Designing a minibinder for a bacterial transcriptional regulator

The target is a transcriptional regulator from a Gammaproteobacteria bacterium, or possibly one domain of it.

Target sequence: MSAYSTIITRNATAASQLLKAVANPNRLMILSQLRLLGGQSASQLLTNLSLSQPALSQHLAIMLDEGLIAKEKKGKVTHYRINAGVVSELLELLDRHFSQSL

The site spans helices and loops in two stretches of the target, M29 to S50 and D95 to L102, and mixes hydrophobic side chains with polar and charged ones. The binder is a helical protein of 78 residues.

Starting binder sequence: SRERRVLREIIEIVEEAMRRRASPEGRRRVLREVRRRAKAAGVPLLAALEAIAEAARRAGVEDPREYARAYQEVNEED

Computed backbone of the complex, before any changes:
């Protein structure tokens, strides 16, 4: 058994939960904005998405609960940022992959 | 498609600016031209930001955020 194979086998549930949490077009677009721009408020995220405020809040709650993003306060306003380095790496991989078609 | 062509043009324009280490003023001038082309072709903000990230990869720039944030600011001027 390669060390690579052993790592995935031991962590399949955690890896699956991570992938499930990112597997949504709107969540991927939210995460891409956070990676490319840094921290953003909910109103900034709404500007670029075709989502109601309750739908955005639901996606943010899912990603907060799964540890993909974290809250931070900038003055009186809550901002969101990517929390997990593996998420940033995944987004970079996807961005690089789809940019190759250009 | 027209969108794909414009995205390639944006990548090339921004890559060149990054390679020549354009001043903050030069960067904003370039990004206003990017906005003009993006607006004409219906390229949304996120797609343009992804093109800027690709330009950074091609130019060997580790962090595209200065250009990305400047582009967001240029877009907000309208």
């Amino acid at each position: 058994m390669s060390a690579y194979s052993t790592i995935i086998t031991r962590n399949a549930t955690a890896a699956s939960q991570l992938l499930k949490a990112v597997a949504n077009p709107n969540r991927l677009m939210i995460l891409s904005q956070l990676r490319l721009l840094g921290g953003q408020s909910a109103s900034q995220l709404l500007t670029n998405l075709s989502l109601s405020q309750p739908a955005l809040s639901q996606h943010l709650a899912i990603m907060l609960d799964e540890g993909l993003i974290a809250k931070e306060k900038k003055g009186k306003v809550t901002h969101y940022r990517i929390n997990a380095g593996v998420v940033s790496e995944l987004l970079e991989l996807l961005d690089r992959h789809f940019s190759q078609s250009l | 498609s027209r969108e794909r062509r414009v995205l390639r043009e944006i990548i090339e324009i921004v890559e060149e600016a990054m390679r020549r280490r354009a001043s903050p003023e030069g960067r904003r001038r370039v990004l206003r031209e990017v906005r003009r082309r993006a607006k004409a072709a219906g390229v949304p903000l996120l797609a343009a930001l992804e093109a800027i990230a690709e330009a950074a990869r091609r130019a060997g720039v580790e962090d595209p955020r200065e250009y990305a944030r400047a582009y967001q600011e240029v877009n907000e001027e309208d």

Every structure and outcome here is computed rather than measured. Each variant is made from the best design so far, the incumbent, and compared with it. Residues belong to the binder unless marked as the target's.

1. The starting design has no reliable pose, so neither loop residue P44 nor helix 4 residue A68 has known partners. Does P44→M + A68→L leave predicted binding at least intact? Yes, and it improves it. L68 rests against target L36, while M44 makes no lasting contact. The longer hydrophobic side chain at 68 plausibly provides a foothold, though either edit could contribute. Both are carried forward.

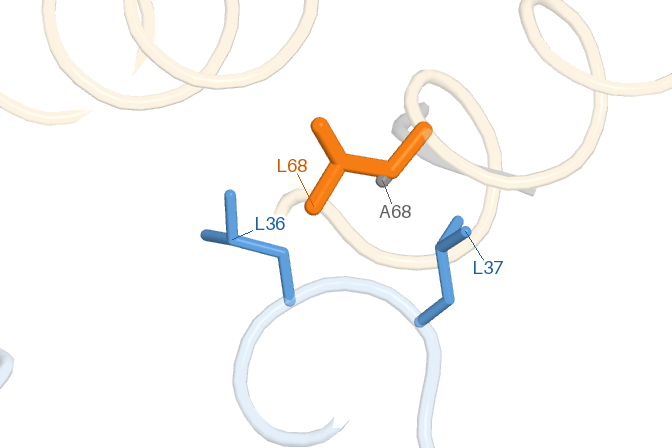
A68→L beside target L36 and L37, with the old side chain gray, the new one orange and target residues blue. These views use one predicted model apiece and draw its polar contacts as dashes; the text goes by what most predictions agree on, which may be fewer bonds.

2. On helix 4, R69 lies against target L37 and hydrogen-bonds to its backbone, while Y71 has no stable target partner. Is the effect of R69→W + Y71→F on predicted affinity positive, negative or null? Positive, and both edits stay. W69 keeps both interactions, and F71 remains off the interface. Elsewhere, M44 and L46 reach target L49 and E76 hydrogen-bonds to target Q44, while R65 stops packing against target L37. Tryptophan may suit this spot by combining a broad hydrophobic face with a hydrogen-bond donor, but its share cannot be separated from that of F71.

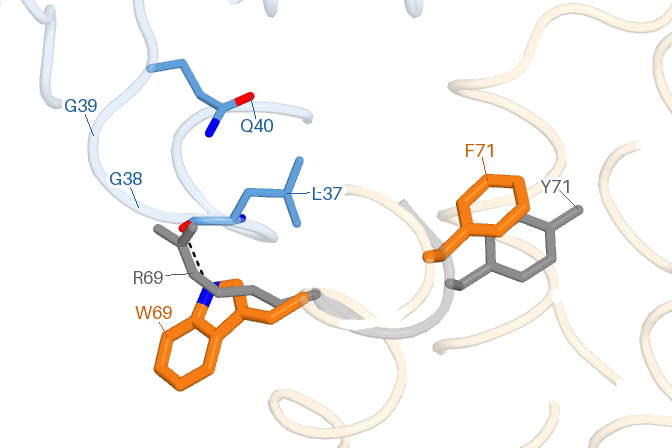
R69→W + Y71→F, shown with target L37, G38, G39 and Q40.

3. E50 on helix 3 hydrogen-bonds to target S32. Q72 on helix 4 touches target L37 and hydrogen-bonds to target Q40. Does E50→F + Q72→R sacrifice binding strength? Yes, predicted strength falls sharply, and the incumbent stays. The variant has no dependable pose from which to read contacts. Either larger side chain might crowd the interface.

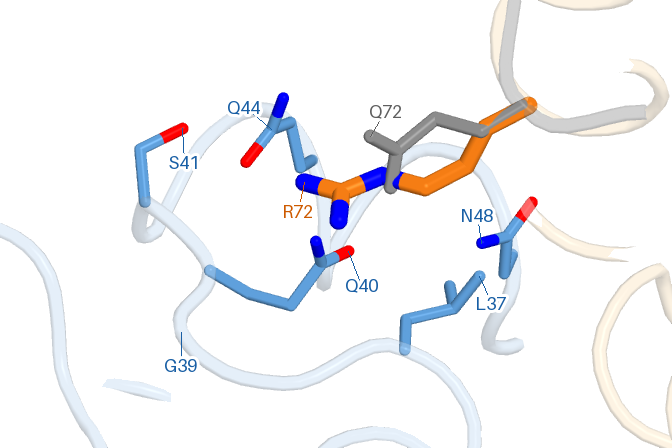
Q72→R overlaid on the incumbent's pose, near target L37, Q40, Q44 and N48.

4. L45 on helix 3 sits against target N48, and Q72 meets target L37 and Q40. Is it fair to say that L45→I + Q72→G outperforms the incumbent? No, it is predicted to bind far less well, and its placement becomes uncertain. Glycine removes the side chain at 72, and both glycine and isoleucine favor helices less than the residues they replace, so lost contacts and weakened helices are both possible causes.

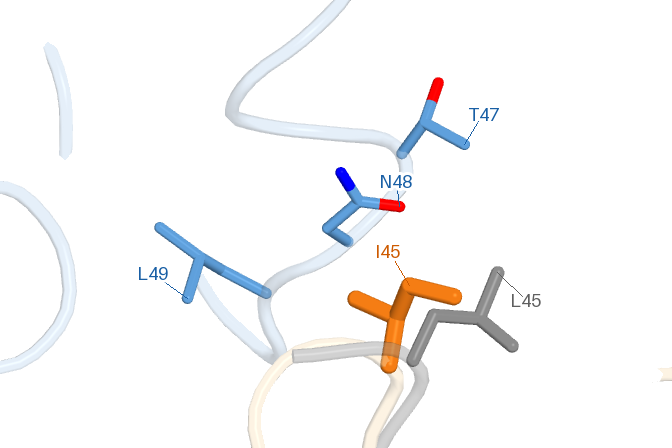
L45→I overlaid on the incumbent's pose, with target T47, N48 and L49.

5. E54 on helix 3 only grazes target S99, as N75 on helix 4 does target T47 and N48. Does E54→N + N75→R impair binding? Yes, modelled binding is severely impaired. Both new residues keep those faint contacts, and N54 also brushes target L102, but E76 loses its hydrogen bond to target Q44. These small changes do not fully explain so large a drop.

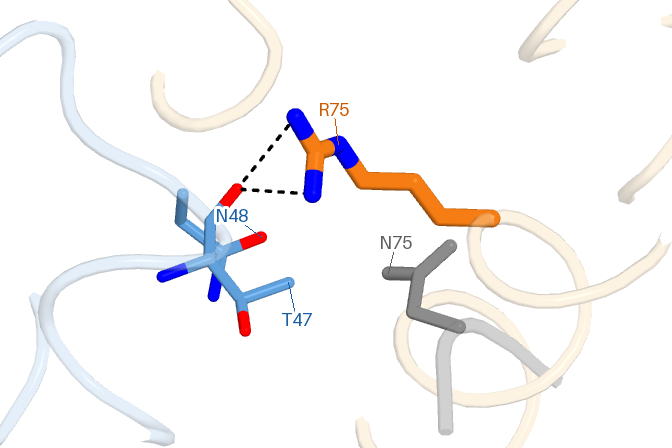
N75→R beside target T47 and N48.

6. R57 on helix 3 forms a salt bridge with target D95, and E76 on helix 4 hydrogen-bonds to target Q44. If the incumbent acquires R57→A + E76→K, which way does binding move? Steeply downward, the prediction says. Neither replacement holds on to the target. L46 also leaves target L49, although binder L49 gains target N48 and R65 regains target L37. Removing polar anchors on both helices probably outweighs that added packing.

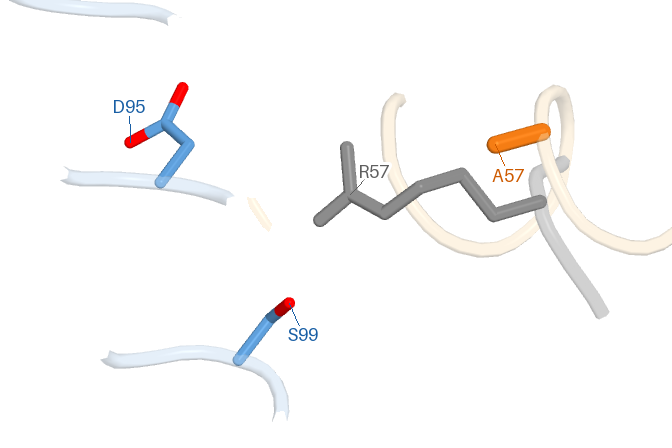
R57→A with target D95 and S99.

7. L46 on helix 3 nestles among target M29, Q33 and L49, and its backbone hydrogen-bonds to that of target N48. Does L46→Y leave binding intact? No, this edit alone greatly weakens predicted binding. Y46 keeps the same partners, but Q72 comes away from target L37 and E76 loses its bond to target Q44. The bulky ring may shift the binder enough to loosen helix 4 from the target.

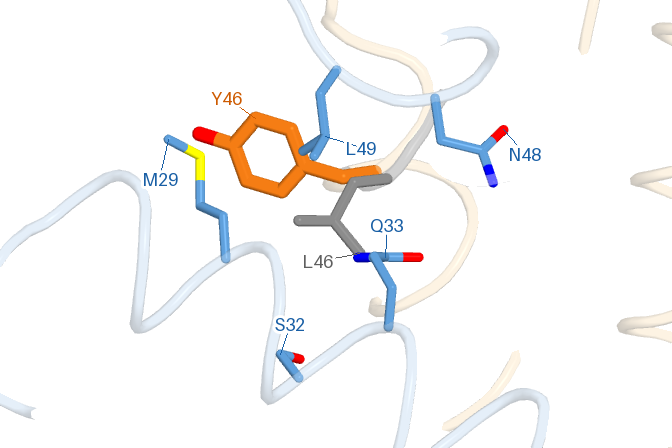
L46→Y among target M29, S32, Q33, N48 and L49.

8. On helix 4, R65 hydrogen-bonds to the backbone of target R35 and L36, while Q72 engages target L37 and Q40. Is the effect of R65→K + Q72→R on computed affinity positive, negative or null? Strongly negative, and no trustworthy pose emerges. All three variants that replace Q72 end this way, which suggests that glutamine matters here, although each carries a second edit.

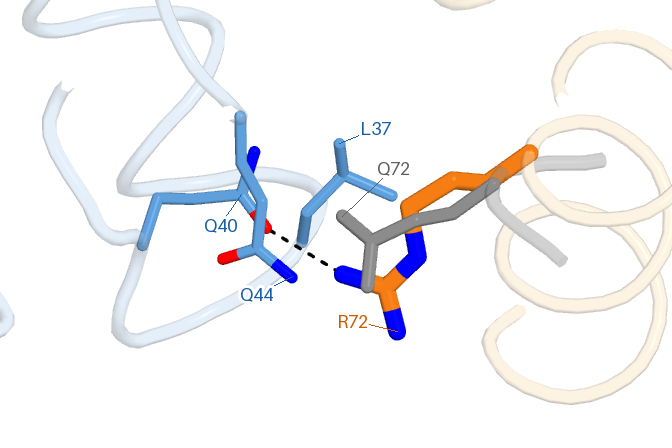
Q72→R with target L37, Q40 and Q44.

9. E50 on helix 3 offers its carboxylate to target S32 in a hydrogen bond. Does E50→L sacrifice binding strength? No, predicted strength improves, and this variant becomes the incumbent. L50 settles against target L36 and D95, and N75 gains a hydrogen bond to target N48, though the bridge from R57 to target D95 is lost. Leucine probably helps by covering hydrophobic surface and removing a negative charge near an aspartate. Phenylalanine also removes that charge in variant 3, where its size or the accompanying Q72→R may override any benefit.

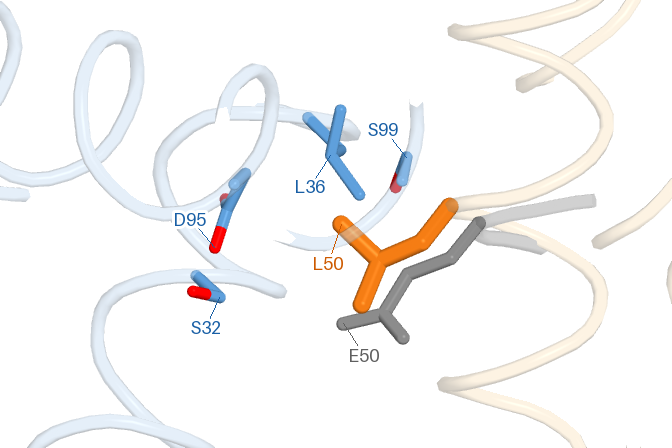
E50→L with target S32, L36, D95 and S99.

10. E54 now lies against target S99, while V74 on helix 4 makes no consistent target contact. Is it fair to say that E54→K + V74→I outperforms the incumbent? Yes, it is predicted to bind better, and both edits are kept. K54 hydrogen-bonds to the backbone of target S99 and leans on target L102, while I74 stays off the interface. R4 trades a backbone hydrogen bond for a side-chain one at target S101, R8 bonds to that backbone, and R57 recovers its bridge to target D95. Hydrogen bonds from R58 to target L102 and from Q72 to target Q40 disappear. Lysine's reach and charge may suit the target's chain end, but I74 could also help from within the binder.

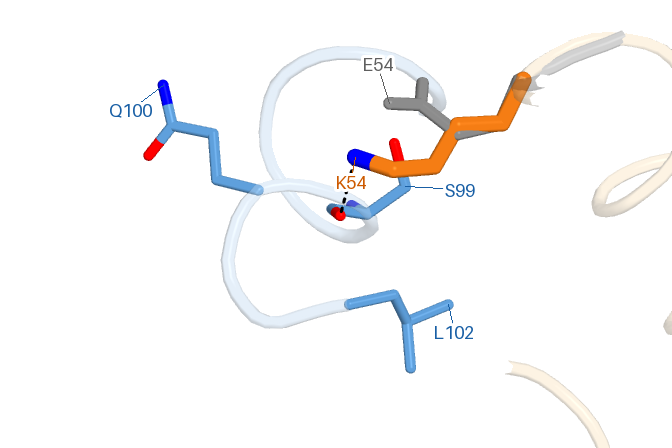
E54→K beside target S99, Q100 and L102.

11. Loop residue M44 rests on target M29 and L49. Does M44→F impair binding? Yes, predicted binding is impaired, though less than in the earlier setbacks. F44 gives up both partners and merely skims target S50. Flexible methionine seems to follow this hydrophobic patch better than a rigid ring can.

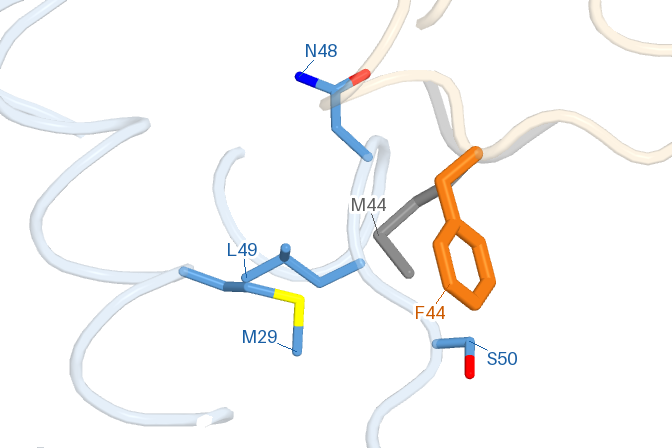
M44→F with target M29, N48, L49 and S50.

12. On helix 3, binder L49 touches target Q33, L37 and N48. R57 bridges to target D95, hydrogen-bonds to target S99 and lies along target R96 despite their like charges. If the incumbent acquires L49→V + R57→Y, where is binding expected to go? Far downward, leaving no well-defined pose. Valine has less reach than leucine and tyrosine cannot form a salt bridge, so either edit could be responsible.

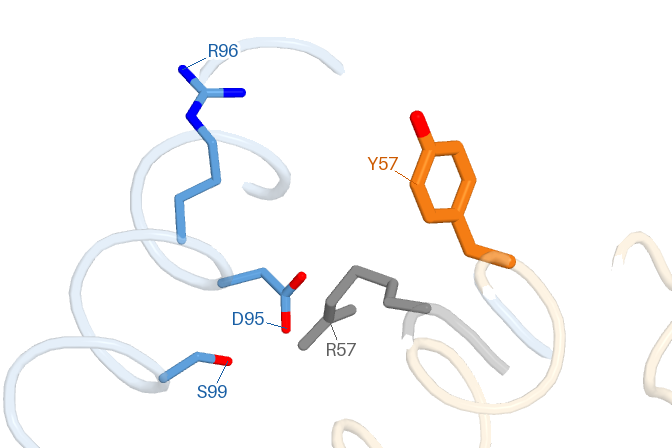
R57→Y with target D95, R96 and S99.

13. R4 on helix 1 hydrogen-bonds to target S101, and L68 sits on target L36. Does R4→M + L68→I leave binding intact? No, computed binding suffers heavily. M4 lies against target S101 and L102 without the hydrogen bond, and I68 touches target L36 and L37. Meanwhile, binder L49 loses target L37, and L50 loses target D95. The new packing may come at the expense of helix 3's fit.

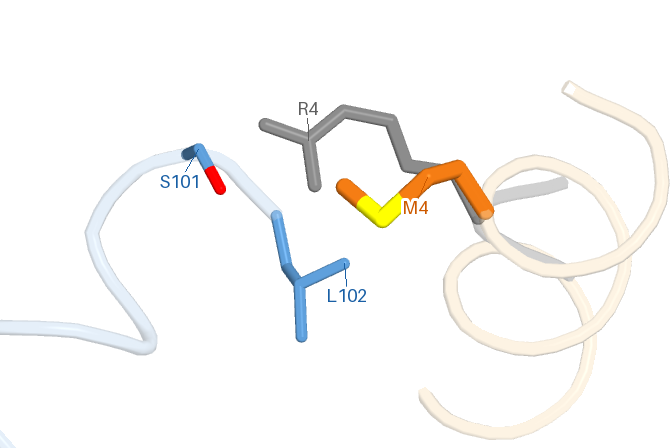
R4→M beside target S101 and L102.

14. L45 contacts target N48, while L46 fits among target M29, S32, Q33 and L49 and shares a backbone hydrogen bond with target N48. Is the effect of L45→Q + L46→M on predicted affinity positive, negative or null? Very negative. Yet the contacts survive, except that M46 misses target M29. Poorer hydrophobic fit may contribute, but the contacts alone do not account for the size of the loss.

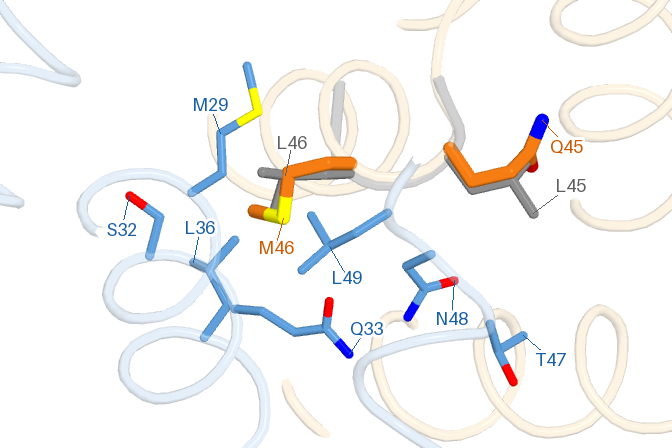
L45→Q + L46→M with target M29, S32, Q33, N48 and L49.

15. R58 on helix 3 just reaches target L102, and N75 hydrogen-bonds to target N48. Does R58→G + N75→D sacrifice binding strength? Yes, a great deal of predicted strength is lost. Neither new residue keeps a steady contact. Binder L49 and Q72 lose interactions with target N48, and E76 loses its bond to target Q44, although R4 gains a bond to the backbone of target S101 and Q72 to target Q40. Glycine may loosen helix 3, and aspartate lacks asparagine's hydrogen-bond donor, which could disrupt the polar network.

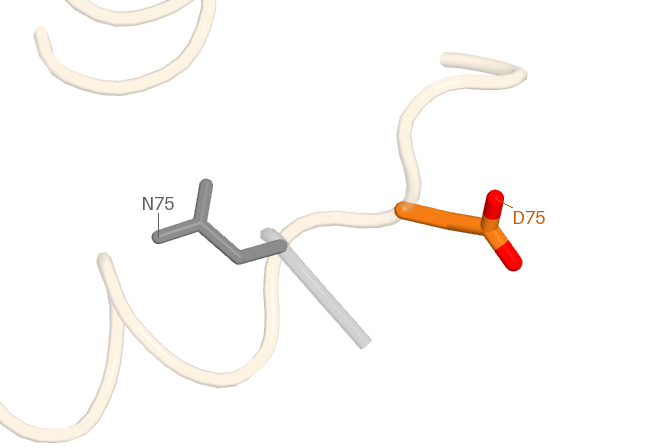
N75→D with the incumbent overlaid on the variant's pose and no target residue near enough to draw.

16. L46 occupies its patch around target M29, Q33 and L49, and E76 both touches and hydrogen-bonds to target Q44. Is it fair to say that L46→V + E76→K outperforms the incumbent? No, its modelled binding falls far short. V46 meets target L28 instead, and K76 only grazes target S50. M44 also loses target L49, R57 its packing with target R96, and Q72 its bond to target N48. Such scattered changes suggest that the binder shifts, whether from the shorter side chain, the reversed charge or both.

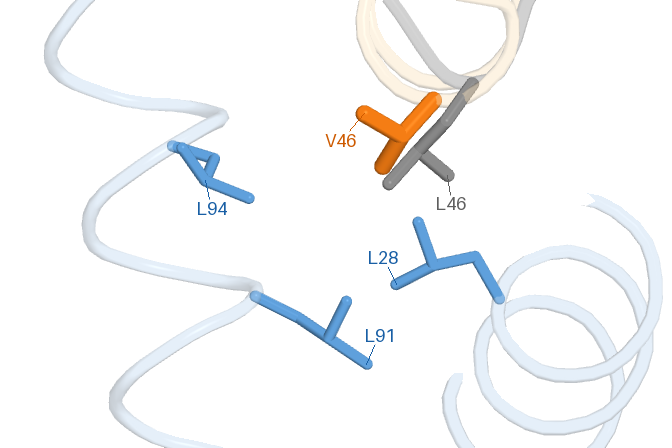
L46→V with the incumbent overlaid on the variant's pose, near target L28, L91 and L94.

17. L7 on helix 1 presses against target L102, which R58 touches lightly. Does L7→Y + R58→Y impair binding? Yes, predicted binding is much weaker, and the binder can no longer be placed reliably. Two aromatic rings may crowd the space around target L102 or disturb the binder's own fold.

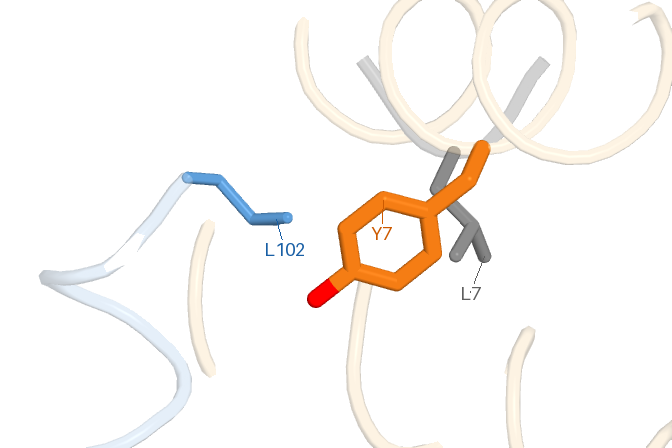
L7→Y beside target L102.

The best design overall is variant 10, which is predicted to bind far better than the start and has a confidently modelled interface. It carries P44→M + E50→L + E54→K + A68→L + R69→W + Y71→F + V74→I.

Final binder sequence: SRERRVLREIIEIVEEAMRRRASPEGRRRVLREVRRRAKAAGVMLLAALLAIAKAARRAGVEDPREYLWAFQEINEED

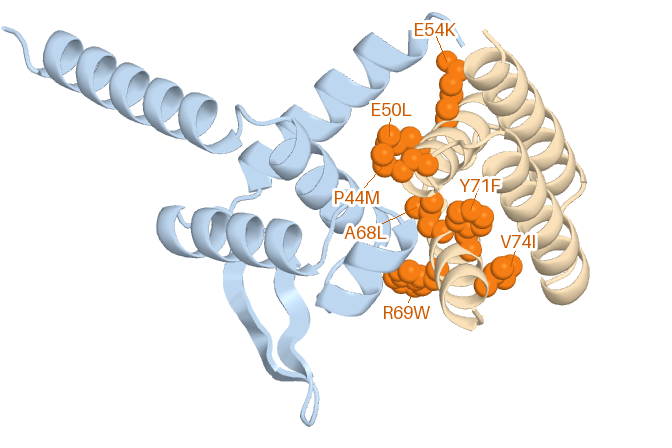
The whole final complex, with the target pale blue, the binder pale orange and side chains that differ from the start as orange spheres.

Against this target, the predictions favor a hydrophobic center built from closely fitting side chains. Flexible M44 and leucine at 46 cover target M29 and L49, with L45 alongside on target N48. Binder L49, L50, L68 and W69 cover target L36 and L37, and the tryptophan adds a hydrogen bond to the backbone.

Around that center, they favor polar anchors. The amides Q72 and N75 and the acidic E76 engage target Q44, T47 and N48. Long, positive side chains at 4, 8, 54 and 57 reach target D95, S99 and S101, while L7 and I11 give target L102 a hydrophobic seat.

The clearest thing to avoid is an aromatic ring like those tried at 44 and 46, since each lowers predicted binding on its own. Paired edits also argue, less directly, against replacing Q72 or R57, charging position 75, reversing the charge at 76, putting glycine in the helices, or exchanging interface leucines for valine or isoleucine.